The target was a nonstructural protein from unclassified Microviridae, possibly a single domain of it.

Target sequence: MTRYILYLEFPREMYLDSPSKMRKMFLDFTEYVRLFFINRNFYSFSIDYVRELILVDVNSSRYDEANSLLDELEDSLSTTKFESFYSIF

Starting nanobody, numbered sequentially like the target: QVQLQESGGGLVQAGGSLRLSCATSTHLSSIRRVAWFRQAPGKEREFVAVLILSRDFTDYANSVKNRFTISRDNAKNTVYLQMNSLKPEDTAVYYCAASTRRTVRYNHLSEFNWGQGTQVTVSS

In silico complex, binder last:
């Protein structure tokens, strides 16, 4: 099994200024990514609302599909409010 | 570019413990993630553990879960891998790897900056 971790990173002062705004950004991000995945018939993901992470877990048979999908997702994110903040591992 | 130096490897009996260190040339605040990989003879380099520094998030390969712990010391610009309950199959060269890039896939090894590795040998 291979896991990718998608998340937002903000400058420290943005966290201190408005935690509720950062939480809202995370919720908007998860909705964006969730819709992106389900519209492409990809369901091998879960959302950790406590740690504010999106987890993509795939086996070897879906590895190429997952990488291609993540490449496409990054292209899509480049034109959104998330562009400066998202990270993928 | 960030430079990494591993230390703490050695020979240990099964059931024993070791702590590996990964010293970074830059402040940890400039690094997005640090990961440990290992490579046994004749095998491909495999993921062991990751620390996502901005989130204090850690994750582990199933084979080492609950035995290994990744941690950090910001003052020393160092990331650690505490290895407990060591088994002969943990024998490998252990590498730390770091990335400052917003995205990186662990199967794309060229996307990391790598240390030189430290040998861990677990005897039965």
């Amino acid at each position: 099994m291979t896991r990718y971790i998608l998340y937002l990173e903000f400058p420290r002062e943005m966290y201190l200024d408005s935690p509720s705004k950062m939480r809202k950004m995370f919720l908007d991000f998860t909705e964006y990514v969730r819709l992106f995945f389900i519209n492409r018939n990809f369901y091998s993901f879960s959302i950790d609302y406590v740690r504010e992470l999106i987890l993509v877990d795939v086996n070897s048979s879906r590895y190429d599909e997952a990488n291609s999908l993540l490449d496409e997702l990054e292209d899509s994110l480049s034109t959104t409010k998330f562009e400066s903040f998202y990270s993928i591992f | 570019q960030v430079q990494l130096q591993e230390s703490g490897g050695g020979l240990v009996q099964a059931g024993g413990s070791l702590r590996l260190s990964c010293a970074t040339s830059t402040h940890l605040s400039s690094i997005r993630r640090v990961a440990w990989f290992r490579q046994a003879p004749g095998k491909e380099r495999e993921f062991v553990a990751v620390l996502i520094l901005s989130r204090d998030f850690t994750d582990y390969a199933n084979s080492v879960k609950n035995r290994f712990t990744i941690s950090r010391d910001n003052a020393k610009n160092t990331v650690y891998l505490q290895m407990n309950s060591l088994k002969p199959e943990d024998t490998a060269v252990y590498y730390c790897a770091a990335s400052t890039r917003r995205t990186v896939r662990y199967n794309h090894l060229s996307e990391f900056n790598w240390g030189q590795g430290t040998q861990v040998t677990v005897s039965s």

All structures and binding effects described here were predicted by computation, not measured.

## Mutant 1: V50G

The starting nanobody served as the template, the best design so far. Its Val50, in CDR2, lay against target Phe89. V50G was computed to be unfavorable and yielded no reliable pose. Removing the side chain probably took away nonpolar support for the target's ring.

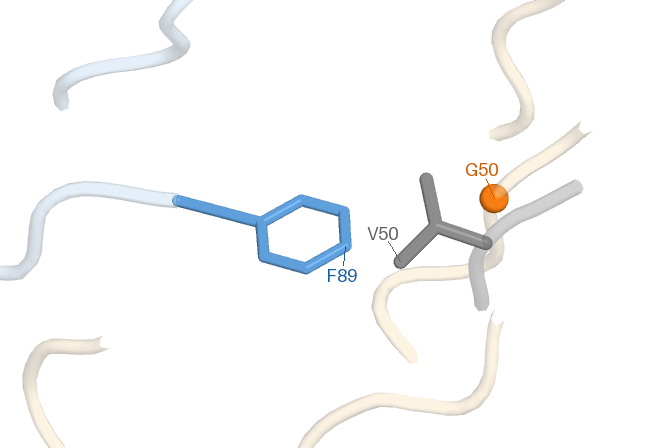
V50G beside target Phe89, with the old side chain gray, the new one orange and target residues blue. These views use one predicted model apiece and draw its polar contacts as dashes; some don't hold up in repeat predictions, and the text doesn't count them.

## Mutant 2: R102Y+Y106F

In CDR3, Arg102 touched target Tyr86 and hydrogen-bonded with Glu83, Ser87 and Ile88. Binder Tyr106 hydrogen-bonded to target Thr2 and touched Phe89. The calculation disfavored the pair. The complex could not be modelled with confidence, and neither mutation could be blamed individually.

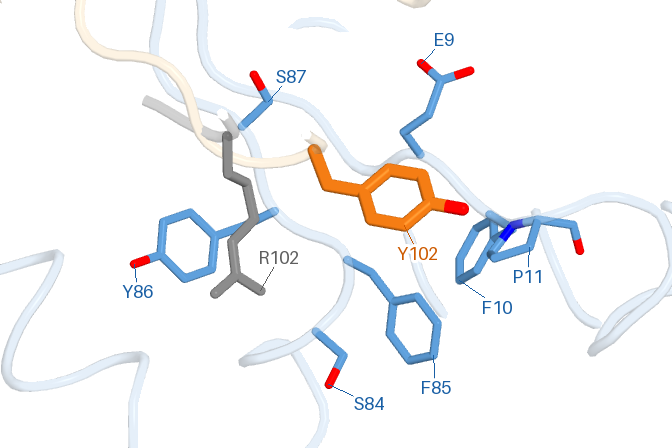
R102Y near target Glu9 and the stretch from Ser84 to Ser87.

## Mutant 3: R33Y+S54Y

Arg33 in CDR1 hydrogen-bonded to target Tyr7 and touched Phe89, while Ser54 in CDR2 hydrogen-bonded to target Glu9. The pair was computed to be favorable and became the template. Binder Tyr33 kept its predecessor's contacts and also leaned against target Tyr7. Binder Tyr54 met target Tyr7, Glu9 and Tyr15 and hydrogen-bonded to the Phe10 backbone. Broader aromatic coverage around Tyr7 plausibly helped, though the credit could not be divided.

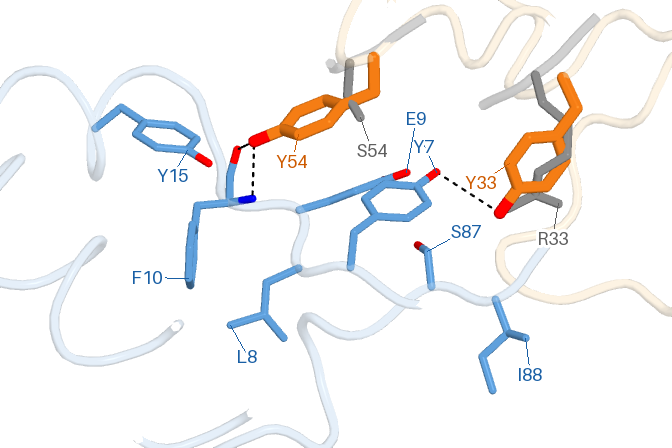
R33Y+S54Y around target Tyr7, Glu9, Phe10 and Tyr15.

## Mutant 4: Y33V+V50I

Binder Tyr33 and Val50 both touched target Phe89, and Tyr33 also engaged Tyr7. This mutant was disfavored by the calculation. Both replacements still reached Phe89, but Val33 missed Tyr7 and framework Phe47 lost Phe89. The shorter side chain at 33, crowding at 50, or both may have been responsible.

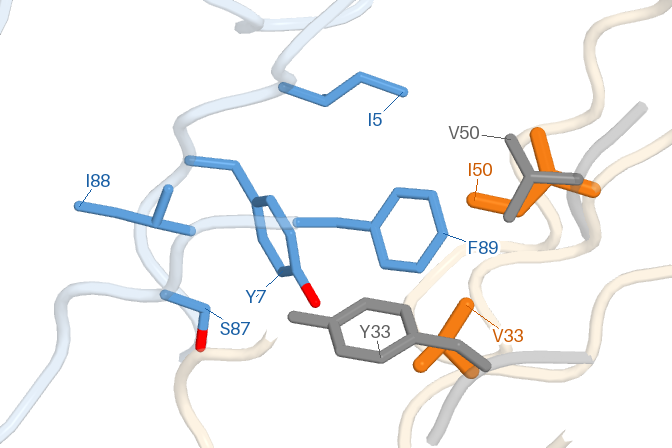
Y33V+V50I near target Ile5, Tyr7 and Phe89.

## Mutant 5: D59Y

Asp59 in CDR2 formed a salt bridge with target Arg3 and touched Ile5. D59Y was computed to be neutral, so the template stayed. The tyrosine rested against both target residues, perhaps replacing the charge pair with packing of similar value.

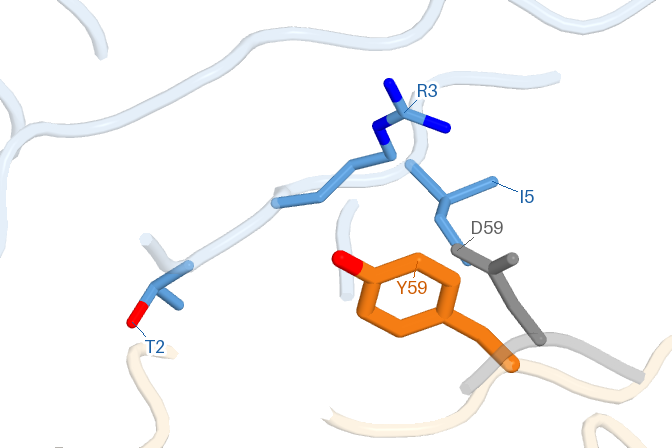
D59Y beside target Thr2, Arg3 and Ile5.

## Mutant 6: Y54H

Binder Tyr54 contacted target Tyr7, Glu9, Tyr15 and the Phe10 backbone. The calculation found little difference with histidine, and tyrosine was retained. His54 engaged only Glu9, through packing and a hydrogen bond. A smaller polar ring apparently sufficed.

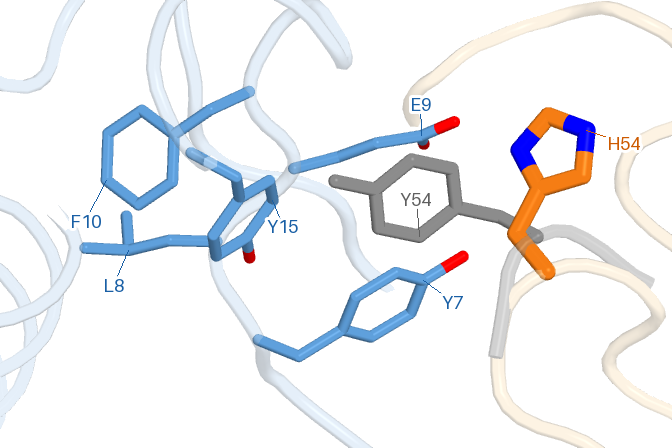
Y54H near target Tyr7, Glu9, Phe10 and Tyr15.

## Mutant 7: R32I+R55Y

Arg32 in CDR1 formed a salt bridge with target Glu9, and Arg55 in CDR2 hydrogen-bonded to the backbone of target Leu8 and Arg51. The combination was computed to be strongly unfavorable. No trustworthy pose emerged. Losing positive charge near target Glu9 and Glu52 was a possible cause.

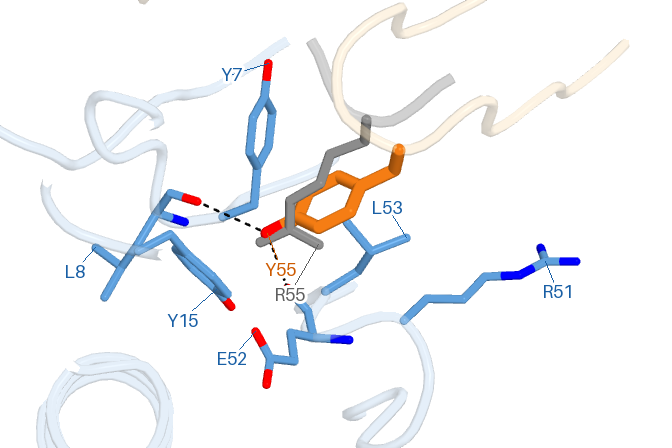
R55Y among target Tyr7, Leu8, Arg51 and Glu52.

## Mutant 8: R55Y+R105T

The same mutation at 55 was paired with one at CDR3 Arg105, which touched target Tyr4, Asn67 and Leu70 and formed salt bridges with Asp71 and Glu74. The calculation strongly disfavored this mutant, leaving its placement uncertain. Short, uncharged threonine would be unlikely to reach those helical acids, but R55Y could also have explained the result.

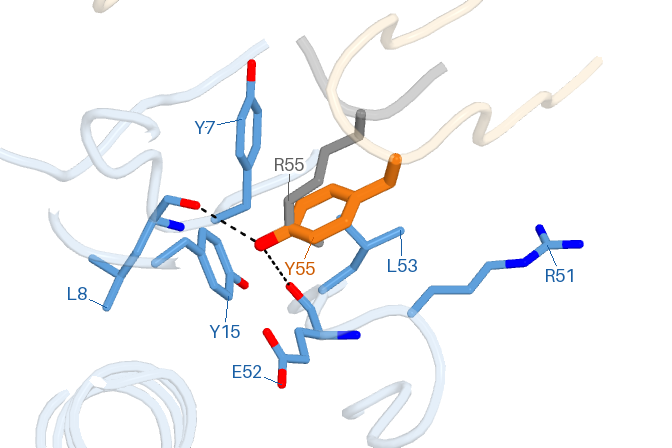
R55Y beside target Leu8, Tyr15, Arg51 and Glu52.

## Mutant 9: F112D

Phe112 in CDR3 rested against target Phe89. F112D was computed to be favorable and was carried forward. Asp112 made no persistent target contact. Elsewhere, binder Phe37 reached target Phe89, and binder Phe47 and Asp59 settled against target Arg3. Binder Tyr33 lost target Tyr7, and Arg102 lost its backbone bond to target Ile88. The benefit seemed indirect, perhaps because removing the ring let Phe89 sit closer to the framework.

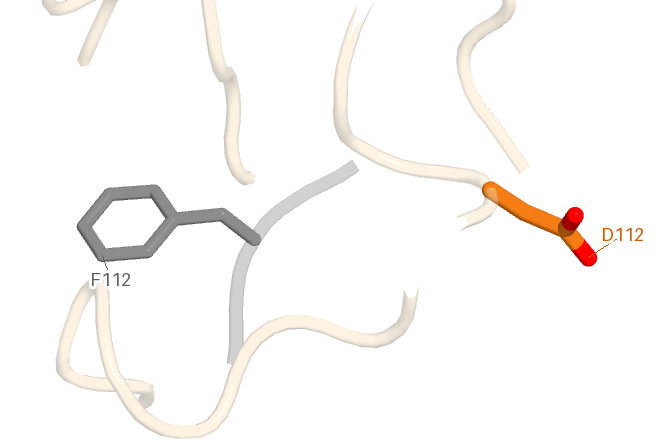
F112D, with the old binder laid onto the new pose and no target residue close enough to draw.

## Mutant 10: R55V+F57Y

In this template, Arg55 formed a salt bridge with target Glu52, and Phe57, also in CDR2, touched target Arg51 and Leu53. The pair was heavily disfavored by the calculation. Val55 met target Tyr7 and Leu53, Tyr57 moved to target Ile5, and binder Ala35 and Phe37 lost target Phe89. The new nonpolar contacts may have been poor compensation for those losses and the missing salt bridge.

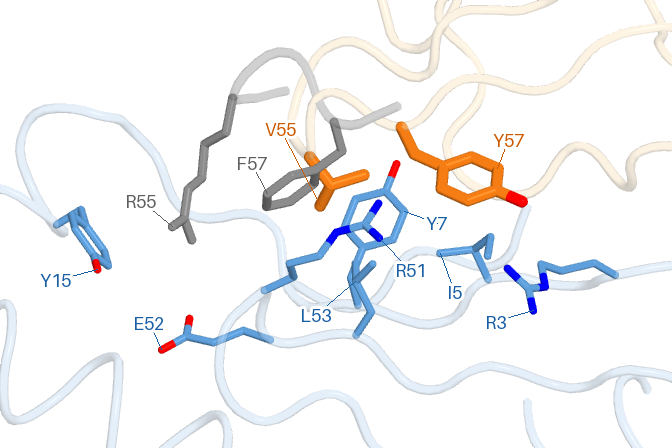
R55V+F57Y near target Ile5, Tyr7, Glu52 and Leu53.

## Mutant 11: F57Y+T103R

Binder Phe57 touched target Arg51 and Leu53, while Thr103 in CDR3 only grazed target Glu74 and Tyr86. The calculation favored this pair, which became the template. Tyr57 kept only Leu53, whereas Arg103 lay against Tyr86 and formed a salt bridge with target Glu83. Binder Arg105 also gained a hydrogen bond to target Asn67. The new charge pair was a plausible contributor, although neither mutation was tested alone.

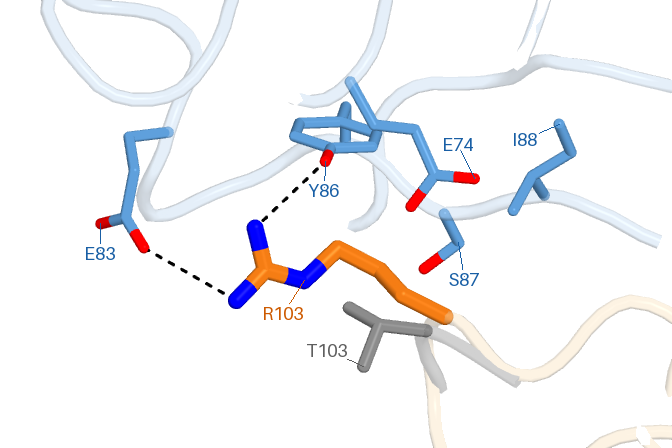
T103R near target Glu74, Glu83 and Tyr86.

## Mutant 12: R32K

Binder Arg32 was paired with target Glu9. Lysine here was computed to be highly unfavorable. It preserved the salt bridge, and the only contact lost was the hydrogen bond from binder Tyr106 to target Thr2. The contacts did not explain so large a penalty, but positive charge alone seemed insufficient.

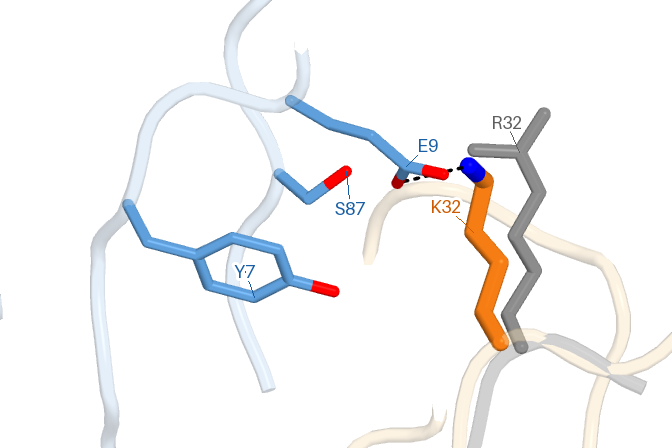
R32K beside target Tyr7, Glu9 and Ser87.

## Mutant 13: Y54Q

Binder Tyr54 lay against target Tyr7 and Glu9 and hydrogen-bonded to the Phe10 backbone. Y54Q was strongly disfavored by the calculation. Glutamine merely brushed Glu9, and binder Asp59 lost its packing against target Arg3. Since histidine had been tolerated in an earlier template, a rigid ring probably suited this site better than a flexible amide.

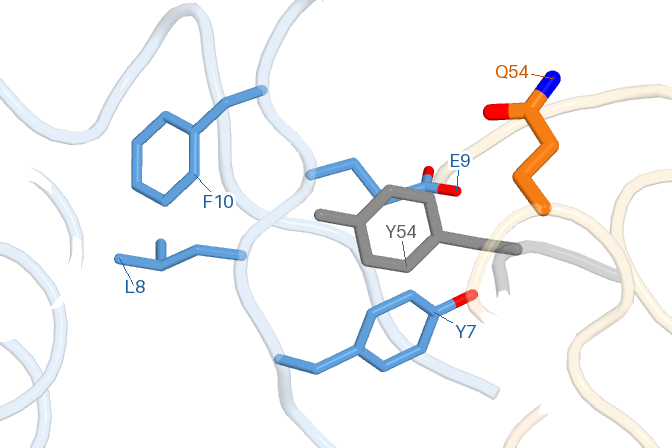
Y54Q near target Tyr7, Leu8, Glu9 and Phe10.

## Mutant 14: N107G

Asn107 in CDR3 hydrogen-bonded to Asn67 on the target helix. N107G was computed to be unfavorable. Glycine kept only a faint contact with target Tyr63. The missing hydrogen bond, and perhaps a looser loop, could account for the cost.

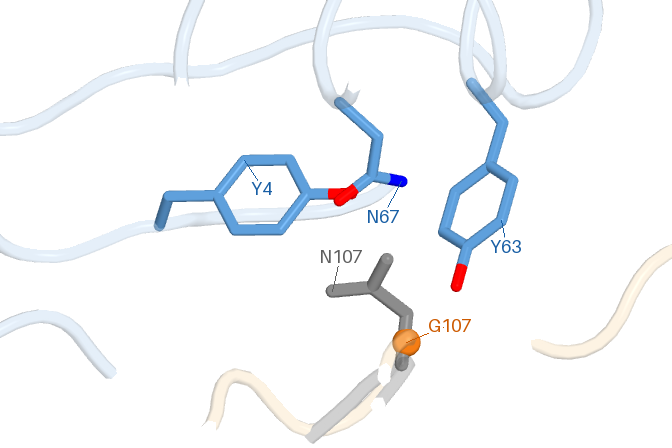
N107G near target Tyr4, Tyr63 and Asn67.

## Mutant 15: R102L

Binder Arg102 touched target Ser87 and hydrogen-bonded to the backbone of Tyr86 and Ile88, the latter through its own main chain. The calculation disfavored leucine by a wide margin. Leu102 scarcely reached target Glu9 and Ser87, while binder Phe37 lost target Phe89 and Phe47 lost its backbone bond to target Met1. Arginine's long polar side chain may have held CDR3 against this strand.

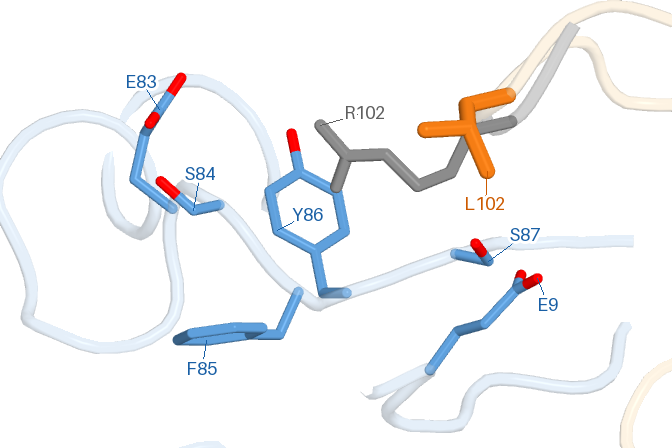
R102L near target Glu9, Tyr86 and Ser87.

## Mutant 16: Y33N+R55L

Binder Tyr33 touched target Phe89, and Arg55 now only skimmed target Tyr15 and Glu52. The pair was computed to be very unfavorable. Asn33 kept Phe89 and Leu55 met target Tyr7 and Leu53, but the pose shifted, separating binder Ala35 and Phe37 from Phe89. Every replacement of Arg55 had been disfavored, suggesting that its charge mattered, yet each had come with another mutation.

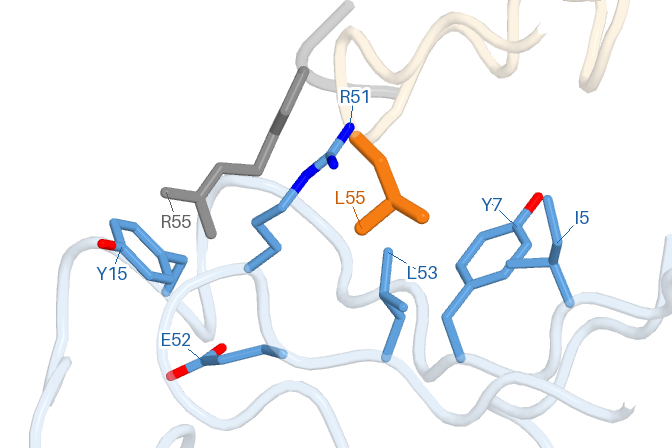
R55L among target Tyr7, Tyr15, Glu52 and Leu53.

## Mutant 17: Y106F+H108R

Binder Tyr106 hydrogen-bonded to target Thr2 and touched Tyr4 and Phe89. Nearby in CDR3, His108 barely reached target Asp71. The computed effect was about neutral, and the template was unchanged. Phe106 kept only Phe89, while Arg108 touched target Asn67 and formed a salt bridge with Asp71. Binder Tyr33 regained target Tyr7, but Arg105 lost target Ile88 and Phe89. Gains and losses may have cancelled.

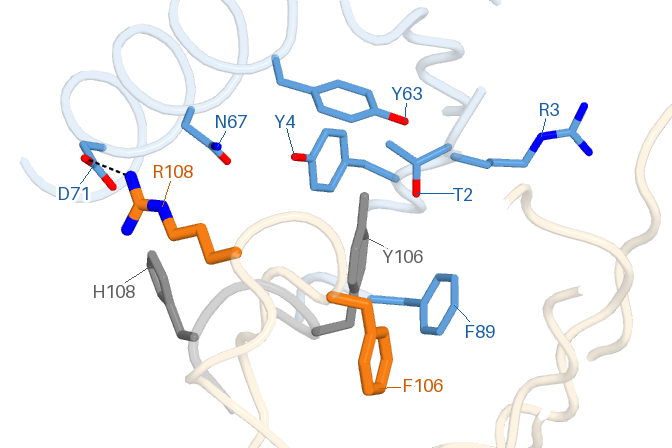
Y106F+H108R near target Thr2, Tyr4, Asn67, Asp71 and Phe89.

## Mutant 18: R102I

Binder Arg102 ran along target Tyr86, Ser87 and Ile88. R102I was disfavored by the calculation. Isoleucine made only glancing contacts with target Glu9, Tyr86 and Ser87, and binder Arg105 lost its bond to the target Asn67 backbone. As with leucine, a branched nonpolar side chain seemed unable to maintain the hydrogen bonding along the strand.

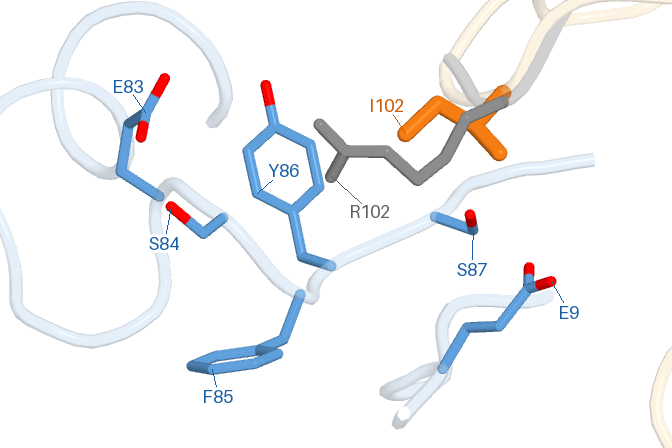
R102I near target Glu9, Tyr86 and Ser87.

## The resulting design

Mutant 11 was the best overall, carrying R33Y+S54Y+F57Y+T103R+F112D. It was computed to be far more favorable than the starting nanobody, with moderate confidence in its predicted interface.

Final sequence: QVQLQESGGGLVQAGGSLRLSCATSTHLSSIRYVAWFRQAPGKEREFVAVLILYRDYTDYANSVKNRFTISRDNAKNTVYLQMNSLKPEDTAVYYCAASTRRRVRYNHLSEDNWGQGTQVTVSS

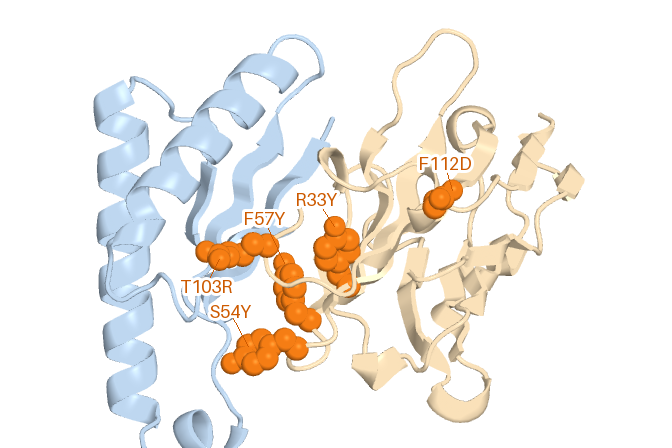
The whole final complex, with the target pale blue, the binder pale orange and side chains that differ from the start as orange spheres.

## What the predictions favored

The modelled interface enclosed target Phe89 with aromatic and nonpolar binder side chains: Tyr33, Ala35, Phe37, Phe47, Val50 and Tyr106. More bulk was not always preferred, since aspartate was favored over phenylalanine at 112. Binder Ile52 and Tyr57 covered target Ile5, Tyr7 and Leu53, and position 54 did best with a ring, tyrosine or histidine, beside target Glu9.

Around this patch, the favored design placed arginines against the target's acids: Arg32 at Glu9, Arg103 at Glu83, and Arg105 at Asp71 and Glu74, though only Arg32 was tested alone. The predictions also favored binder Arg102 along the target's Tyr86 to Ile88 strand and Asn107 opposite target Asn67. Binder position 59, facing target Arg3, accepted aspartate or tyrosine.

The predictions argued against glycine at binder positions 50 and 107, lysine at 32, glutamine at 54, and leucine or isoleucine at 102. On the weaker evidence of paired mutations, they also favored keeping Arg55 and Tyr33.